# Designing a minibinder against a Faecalibaculum recombinase domain

A site made largely of strands and loops poses a mixed chemical problem. Its greasy side chains favor burial, while its charges and backbone groups need new partners whenever a binder displaces their water. That was the problem presented by our target, a resolvase/invertase-type recombinase catalytic domain-containing protein from Faecalibaculum.

The target sequence: MKRIRSEPDGLKPDPWTALSELFQIPPCHSAQELEHQLLQLSQPVVFEAGDRSRLSREVLDVLESVQQKSDCIYVIWESRQKGCRM

The starting minibinder, 66 residues long: HNGNVTVGGPPGPDIEELQREYERRMAELDKEEDKLSDKEFYERSVNINVDFIEKYIAARAAAKAQ

In silico complex, binder last:
Amino acid sequence: MKRIRSEPDGLKPDPWTALSELFQIPPCHSAQELEHQLLQLSQPVVFEAGDRSRLSREVLDVLESVQQKSDCIYVIWESRQKGCRM
Amino acid sequence: HNGNVTVGGPPGPDIEELQREYERRMAELDKEEDKLSDKEFYERSVNINVDFIEKYIAARAAAKAQ
């Protein structure tokens, strides 16, 4: 199982390229490209994403979409939503 | 529904036990929240989640092998 961690400002100014490097996938330049590449991963990856408030809406949307669609991508957030914990 | 970690599908007996232990450990951590810095709380939360994810993946793989 691979573990990766996002630094608070490590995704600025280009989150797509930064996330591509963190996940060790081909360079992505959009949310759609990133989602497509992440869904191709077959080895389990845990992403320590940190605080939701530090990420753009576009980044949050793609991570949530991948988390729902993939059985290989696991995202850990610093803050939690009450009533949604499993 | 999307808390710190989300797992899909109905759990089997081994996965149900893993989920109960995860919830117990998170509940105990929550009791310490006012005593911990945000950084310390997050690091402990990460460790609990990673332990659960590792065991969940192993349990799922064992179930598929049978």

All structures and outcomes here were predicted by a model rather than measured, and real binding may differ. Each mutant was made from the best design so far, which I will call the template. Residues belong to the binder unless I assign them to the target.

## Alanine in place of Asn49

Asn49, in the binder's second helix, rested against target Ile76. With alanine there, the binder was predicted to bind more strongly, and this mutant became the template.

Alanine kept that contact, but the binder shifted: Asn4 formed a backbone hydrogen bond with target Trp77, and Val7 met target Tyr74. A small nonpolar group probably suited the greasy isoleucine better than an amide did.

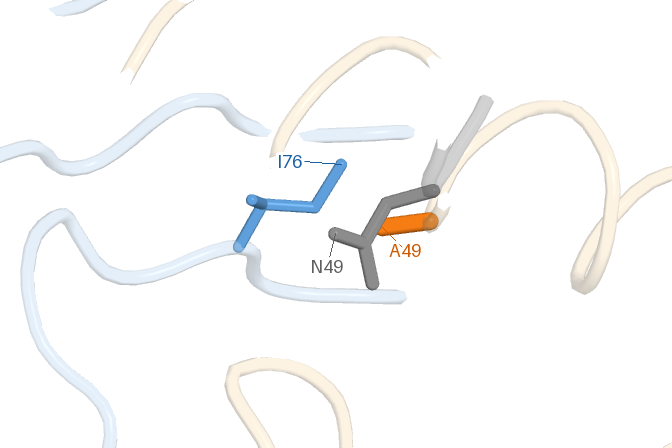
Alanine in place of Asn49 beside target Ile76, with the old side chain gray, the new one orange and the target blue. These views use one predicted model apiece and draw its polar contacts as dashes; a bond that most other predictions lack is treated as absent in the text.

## Glutamine in place of Gly8, isoleucine of Val50, leucine of Ile57 and lysine of Arg60

Gly8, in the binder's strand, grazed target Gln67 and Gln68. On the second helix, Val50 touched target Arg3, Ile57 target Pro44 and Tyr74, and Arg60 target Asp71. Next to the template, this mutant was predicted to bind worse.

Yet Gln8 hydrogen-bonded to the target backbone, Ile50 reached more neighbors, Leu57 kept its partners, and Lys60 formed a salt bridge with target Asp71. The contacts did not explain the loss.

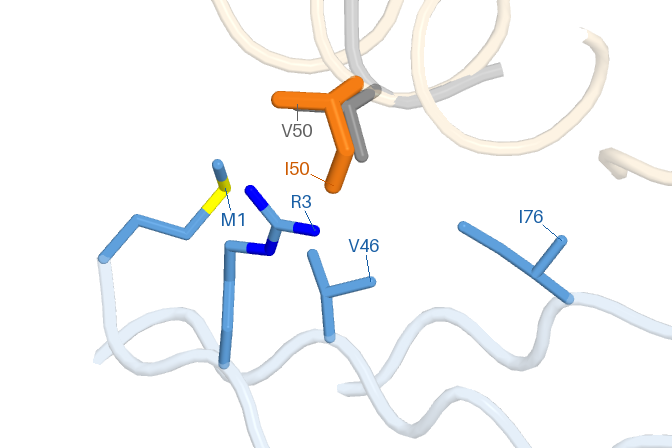
Isoleucine in place of Val50, with target Met1, Arg3, Val46 and Ile76.

## Methionine in place of Gly9

Gly9 lay in the loop after the strand, without a lasting target contact. Methionine here came out as affinity-lowering in the prediction.

It found no steady partner either, and the binder moved, losing the contacts of Asn4 and Val7 while gaining others through its helices. This arrangement may have depended on glycine's flexibility.

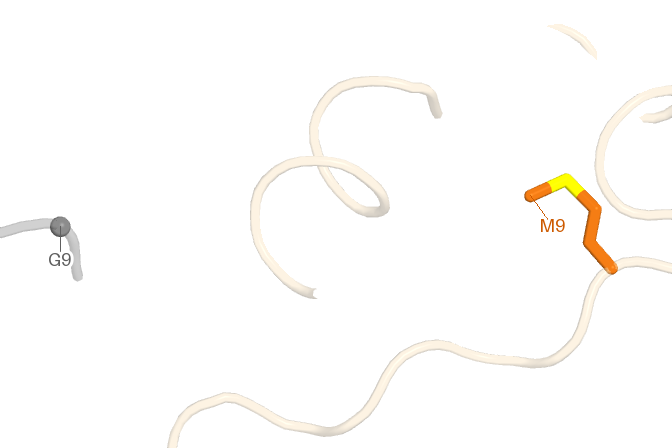
Methionine in place of Gly9, with the old binder laid onto the new pose.

## Glutamine in place of Val50

Val50, on the second helix, leaned on target Arg3. One would expect the glutamine mutant to bind far more weakly than the template.

The model could not place it reliably, so I have no new contacts to describe. A flexible polar amide may have been a poor substitute for compact hydrocarbon.

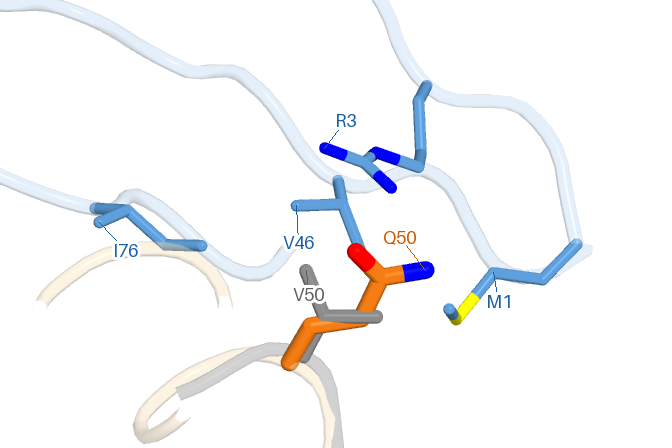
Glutamine in place of Val50, laid onto the earlier pose beside target Met1, Arg3, Val46 and Ile76.

## Isoleucine in place of Asn4, lysine of Arg44, tryptophan of Tyr56 and lysine of Arg60

The backbone of Asn4 paired with target Trp77. On the second helix, Arg44 had no steady partner, Tyr56 touched target Tyr74, and Arg60 touched target Asp71. The computed verdict was a binder likely looser than the template.

Trp56 kept its contact and Lys60 gained a salt bridge, but the binder shifted and Ile4 lost the backbone pairing. That loss may have mattered, although no edit was isolated.

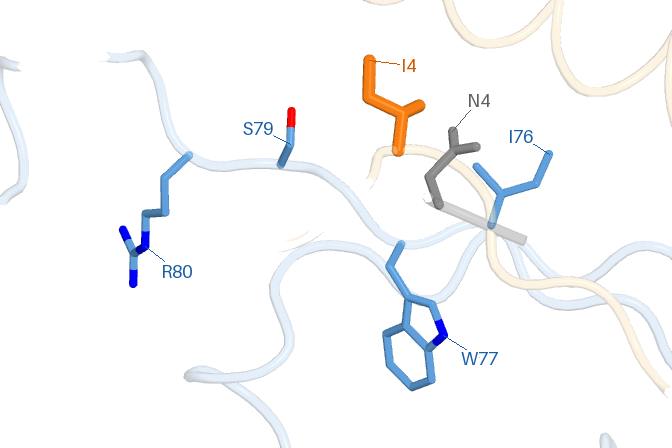
Isoleucine in place of Asn4, with target Ile76, Trp77, Ser79 and Arg80.

## Glutamate in place of Val5, threonine of Ala49, phenylalanine of Tyr56 and valine of Ile57

Val5, in the strand, brushed target Val75. Ala49 sat on target Ile76, Tyr56 and Ile57 shared target Tyr74, and Ile57 also reached target Pro44. When evaluated, this mutant was predicted to bind more weakly.

The edited helix positions kept their partners, but Glu5 had none, and Asn4 and Val7 lost theirs. The new charge may have unsettled the strand.

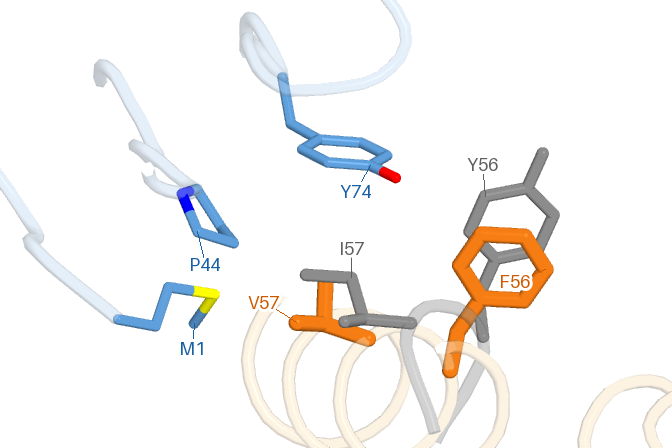
Valine in place of Ile57 and phenylalanine in place of Tyr56, with target Met1, Pro44 and Tyr74.

## Tyrosine in place of Thr6

Thr6, in the strand, only skimmed target Gln67 and Val75. Next to the template, the tyrosine mutant bound better in the model, and it was carried forward.

The ring lay against target Gln67 and Gln68. As the binder shifted, His1, Gly3 and Asn4 gained backbone hydrogen bonds with target Gly83, Gln81 and Met86. The benefit could have come from the ring, the rearrangement or both.

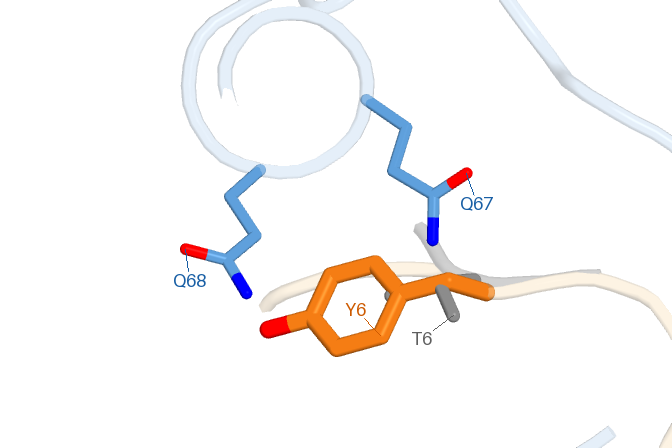
Tyrosine in place of Thr6, with target Gln67 and Gln68.

## Serine in place of Gly3, alanine of Val46, glutamine of Ala49 and alanine of Lys64

Gly3, just before the strand, paired with the backbone of target Gln81. On the second helix, Val46 touched target Glu48 and Ile76, Ala49 shared that isoleucine, and Lys64 grazed target Asp71. These edits were predicted to be strongly affinity-lowering.

Several backbone bonds near the binder's amino terminus disappeared, Ala46 hardly reached the target, and Gln49 put an amide against target Ile76. Poorer pairing and poorer packing probably both contributed.

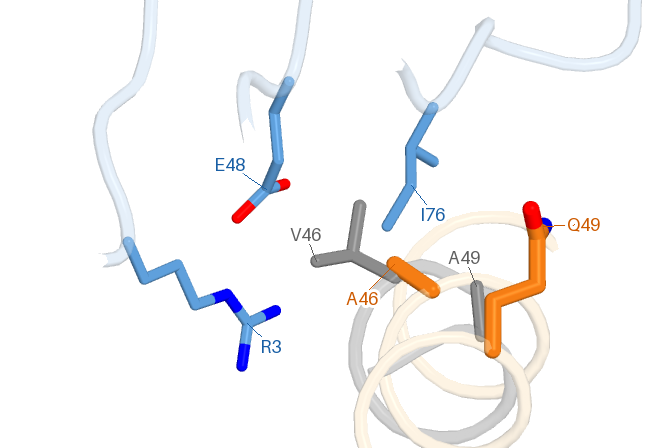
Alanine in place of Val46 and glutamine in place of Ala49, with target Arg3, Glu48 and Ile76.

## Phenylalanine in place of Gly3, glycine of Asn4, serine of Gly8 and methionine of Gly9

In and around the strand, backbone hydrogen bonds joined Gly3 to target Gln81, Asn4 to target Trp77 and Met86, and Gly9 to target Arg85. Gly8 had no steady partner. One would expect this mutant to bind more tightly, and it became the template with all four edits.

The strand now lay in a new register, with Gly4, Tyr6 and Ser8 paired backbone to backbone with target Ser79, Trp77 and Val75. Ser8 also hydrogen-bonded to target Gln67 and Met9 covered target Tyr74, while Phe3 made only glancing contact. This regular pairing plausibly explained the gain. Notice that Met9 alone had been unfavorable earlier, so either its context mattered or the other edits outweighed it.

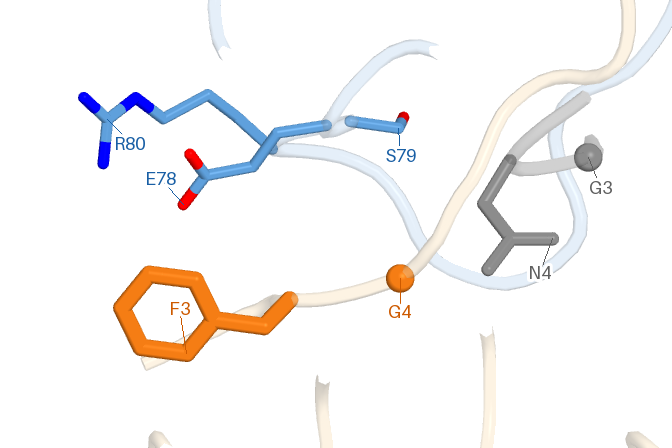
Glycine in place of Asn4 and phenylalanine in place of Gly3 near target Glu78, Ser79 and Arg80, with the old binder laid onto the new pose.

## Tyrosine in place of Ser8, arginine of Asp30, isoleucine of Val50 and methionine of Glu54

Ser8 bonded to target Gln67 and Val75, while Asp30, on the first helix, had no lasting contact. Val50 and Glu54 touched target Arg3 and Met1, respectively. The prediction was a binder likely looser than the template.

Ile50 and Met54 kept those partners. Tyr8 lay against target Gln67 and Gln68 without serine's hydrogen bonds, and Pro10 and Pro11 lost contacts. The ring may have been too bulky for this end of the strand.

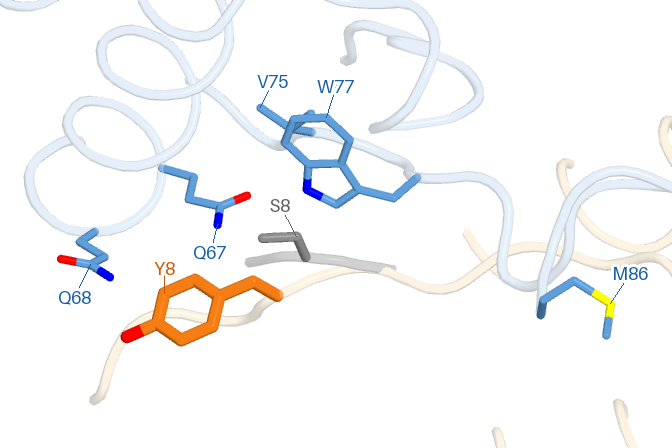
Tyrosine in place of Ser8, with target Gln67, Gln68, Val75, Trp77 and Met86.

## Aspartate in place of Asn2, isoleucine of Gly4, lysine of Glu33 and aspartate of Glu54

Asn2 brushed target Ser79 through Gln81, and Gly4 paired with target Ser79. Glu33, on the first helix, formed a salt bridge with target Lys82, and Glu54 touched target Met1. This mutant was computed to bind more weakly.

Asp2 gained a backbone bond and Ile4 kept its own, but Lys33 lost the salt bridge, Asp54 scarcely reached its partner, and Val5 left target Ile76. Reversing a charge beside a lysine was one plausible cost among several.

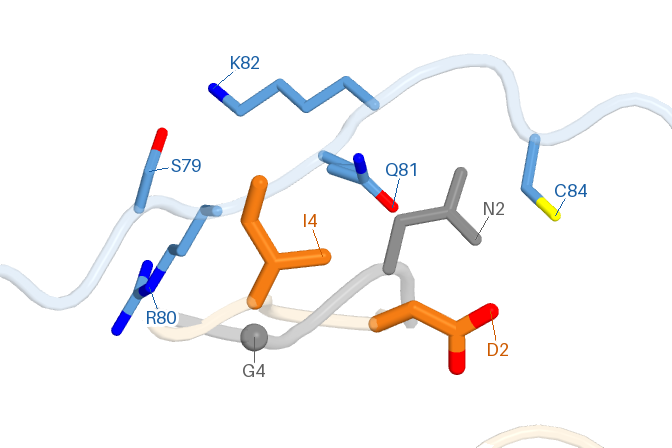
Isoleucine in place of Gly4 and aspartate in place of Asn2, with target Ser79, Arg80, Gln81 and Lys82.

## Alanine in place of Ile53

Ile53 projected from the second helix onto target Val46, Tyr74 and Ile76. Next to the template, the alanine mutant was predicted to bind far worse.

Its methyl group only grazed target Val46 and Tyr74. Because this edit came alone, it gave good reason to think that filling this hydrophobic patch was central to the interface.

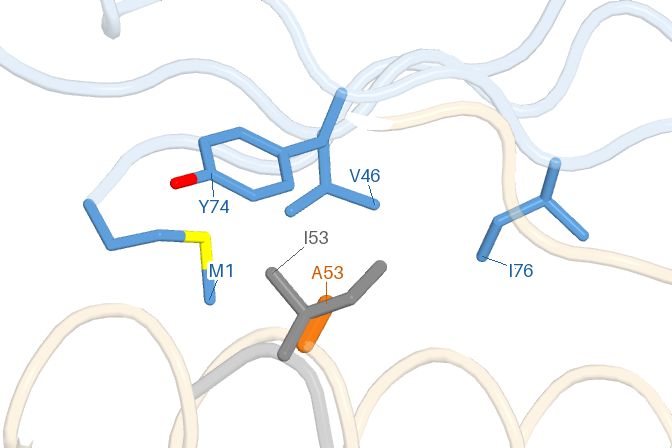
Alanine in place of Ile53, with target Met1, Val46, Tyr74 and Ile76.

## Aspartate in place of Asn47

Asn47, on the second helix, hydrogen-bonded to target Arg3. Aspartate was modelled as roughly affinity-preserving, and the template stayed.

Asp47 formed a salt bridge with that arginine, and Glu43 gained one with target Arg5. The cost of stripping water from the charges may have cancelled their attraction.

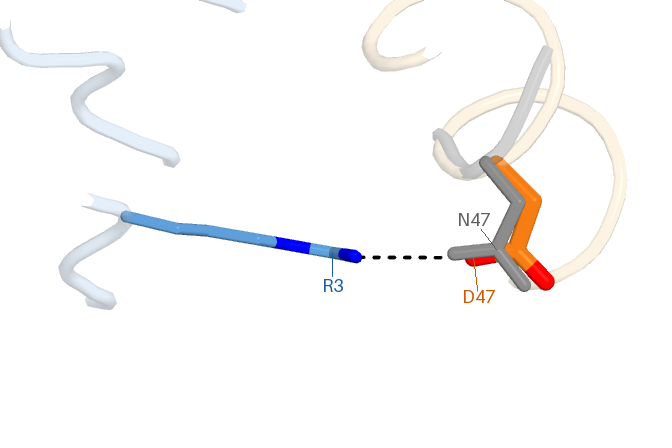
Aspartate in place of Asn47, with target Arg3.

## Histidine in place of Tyr42

Tyr42, early in the second helix, rested against target Glu78. One would expect the histidine mutant to bind more weakly than the template.

Histidine kept that contact, but farther along the helix Val46, Asn47 and Ile57 lost target Ile76, Arg3 and Met1, respectively. Despite gains elsewhere, the smaller ring may have seated the helix less well.

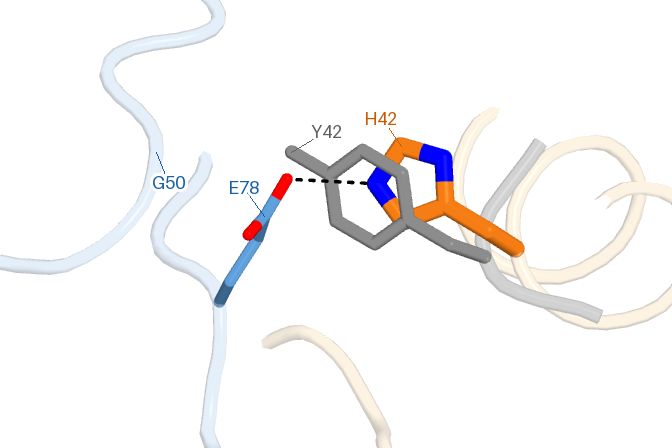
Histidine in place of Tyr42, with target Gly50 and Glu78.

## Tryptophan in place of Tyr42

Here the same tyrosine beside target Glu78 gave way to a larger ring. By prediction, this binder was likely looser than the template.

Tryptophan still touched the glutamate and no other contacts changed, so they offered no explanation. Tyrosine was favored over both a smaller and a larger aromatic.

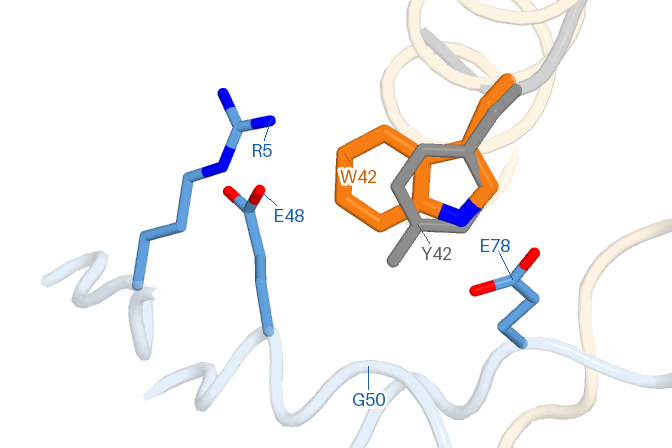
Tryptophan in place of Tyr42, with target Arg5, Glu48, Gly50 and Glu78.

## Asparagine in place of Gly4, threonine of Tyr6, glycine of Ser8 and proline of Glu16

Gly4, Tyr6 and Ser8 supplied the strand pairing, with Tyr6 also against target Trp77, Arg85 and Met86. Glu16, on the first helix, had no steady partner. On evaluation, this mutant was predicted to bind more weakly.

The pairing survived, but the ring's contacts, serine's side-chain bond to target Gln67 and Val5's contact with target Ile76 were gone. Proline could also have disturbed the helix, so the cause remained open.

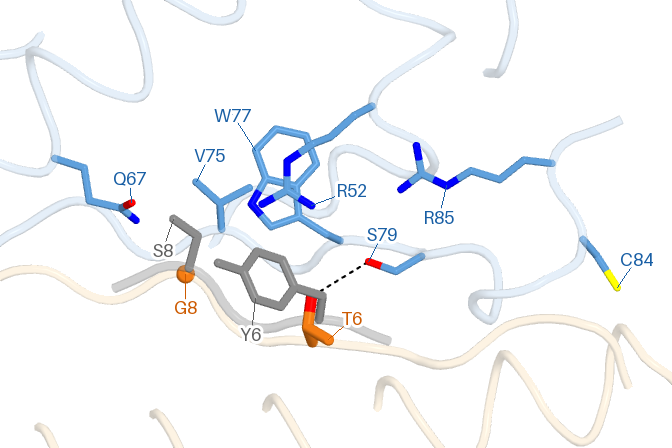
Glycine in place of Ser8 and threonine in place of Tyr6, with target residues including Gln67, Val75, Trp77 and Arg85.

## Alanine in place of Val5 and Tyr6, and glycine in place of Ser8 and Met9

Val5 and Met9 covered target Ile76 and Tyr74, while Tyr6 and Ser8 paired with target Trp77 and Val75. Next to the template, this mutant bound far worse in the model.

The binder shifted, and none of the edited residues held a steady contact. Backbone pairing apparently needed some side-chain support, and the extra glycines may have made the strand too flexible.

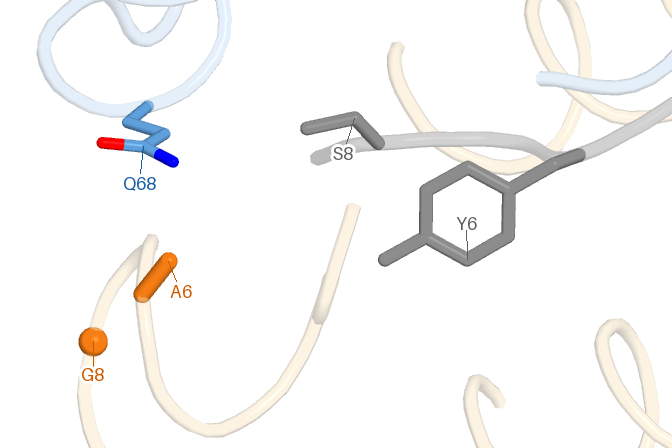
Alanine in place of Tyr6 and glycine in place of Ser8 near target Gln68, with the old binder laid onto the new pose.

## Alanine in place of Tyr6

This mutant removed only the ring that lay against target Trp77, Arg85 and Met86. The edit was predicted to be about affinity-preserving, and the template was kept.

Ala6 retained the backbone bond with target Trp77. Although tyrosine had helped in an earlier pose, its ring seemed dispensable in this register.

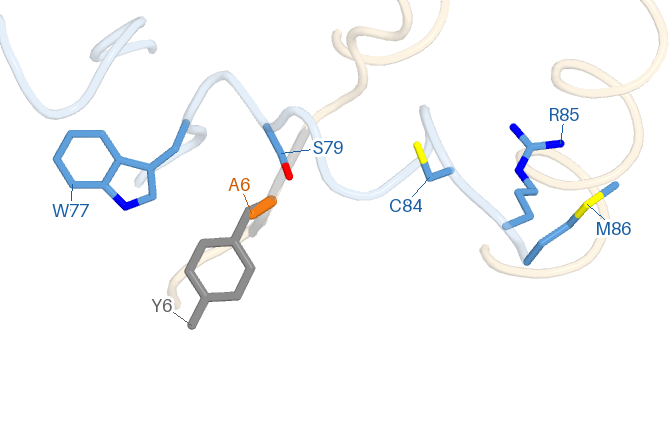
Alanine in place of Tyr6, with target Trp77, Ser79, Cys84, Arg85 and Met86.

## Glutamate in place of Val5

Val5 reached from the strand onto target Ile76. One would expect the glutamate mutant to bind far more weakly than the template.

Glu5 found no stable partner, the binder moved, and Gly4 and Tyr6 lost their backbone pairing. Burying a carboxylate against isoleucine was probably costly enough to dislodge the strand.

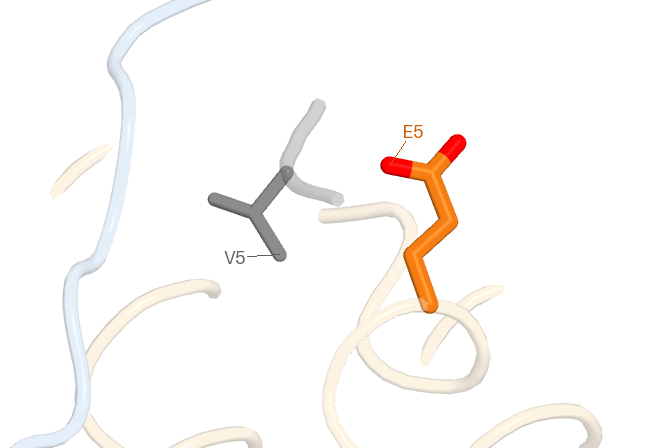
Glutamate in place of Val5, with the old binder laid onto the new pose.

## What this target wants from a binder

The best design carried alanine in place of Asn49, tyrosine of Thr6, phenylalanine of Gly3, glycine of Asn4, serine of Gly8 and methionine of Gly9. It was predicted to bind far better than the starting design, with a confidently modelled interface.

Its sequence: HNFGVYVSMPPGPDIEELQREYERRMAELDKEEDKLSDKEFYERSVNIAVDFIEKYIAARAAAKAQ

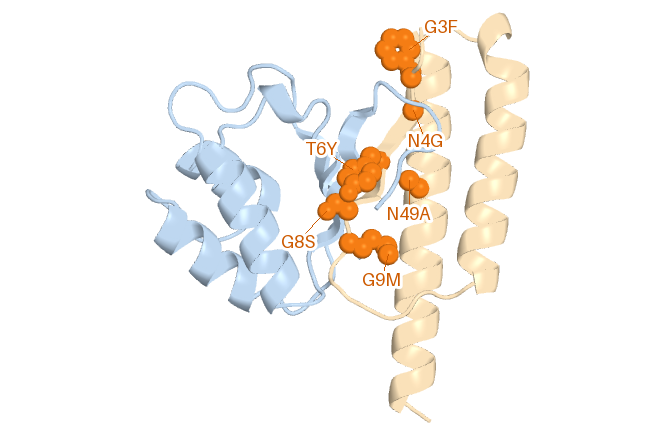
The whole final complex, with the target pale blue, the binder pale orange and side chains that differ from the start as orange spheres.

The predictions favored a strand paired with target Val75, Trp77 and Ser79. It worked best with nonpolar Val5 against target Ile76, while position 6 accepted tyrosine or alanine. Small residues at positions 4 and 8 and methionine against target Tyr74 were favored too, though only as part of a group of edits.

Alongside that strand, they favored a helix with bulky, hydrophobic Ile53 on target Val46, Tyr74 and Ile76, small Ala49 beside it, Val50 against target Arg3 and Tyr42 against target Glu78. The binder's Val46 and Ile57 and the salt bridge from Glu33 to target Lys82 extended the interface, but were never tested alone.

An extra salt bridge at position 47 brought no clear predicted gain. Above all, the predictions argued against a charge at position 5, glutamine at 50, a small residue at 53, and stripping several side chains from the strand region at once.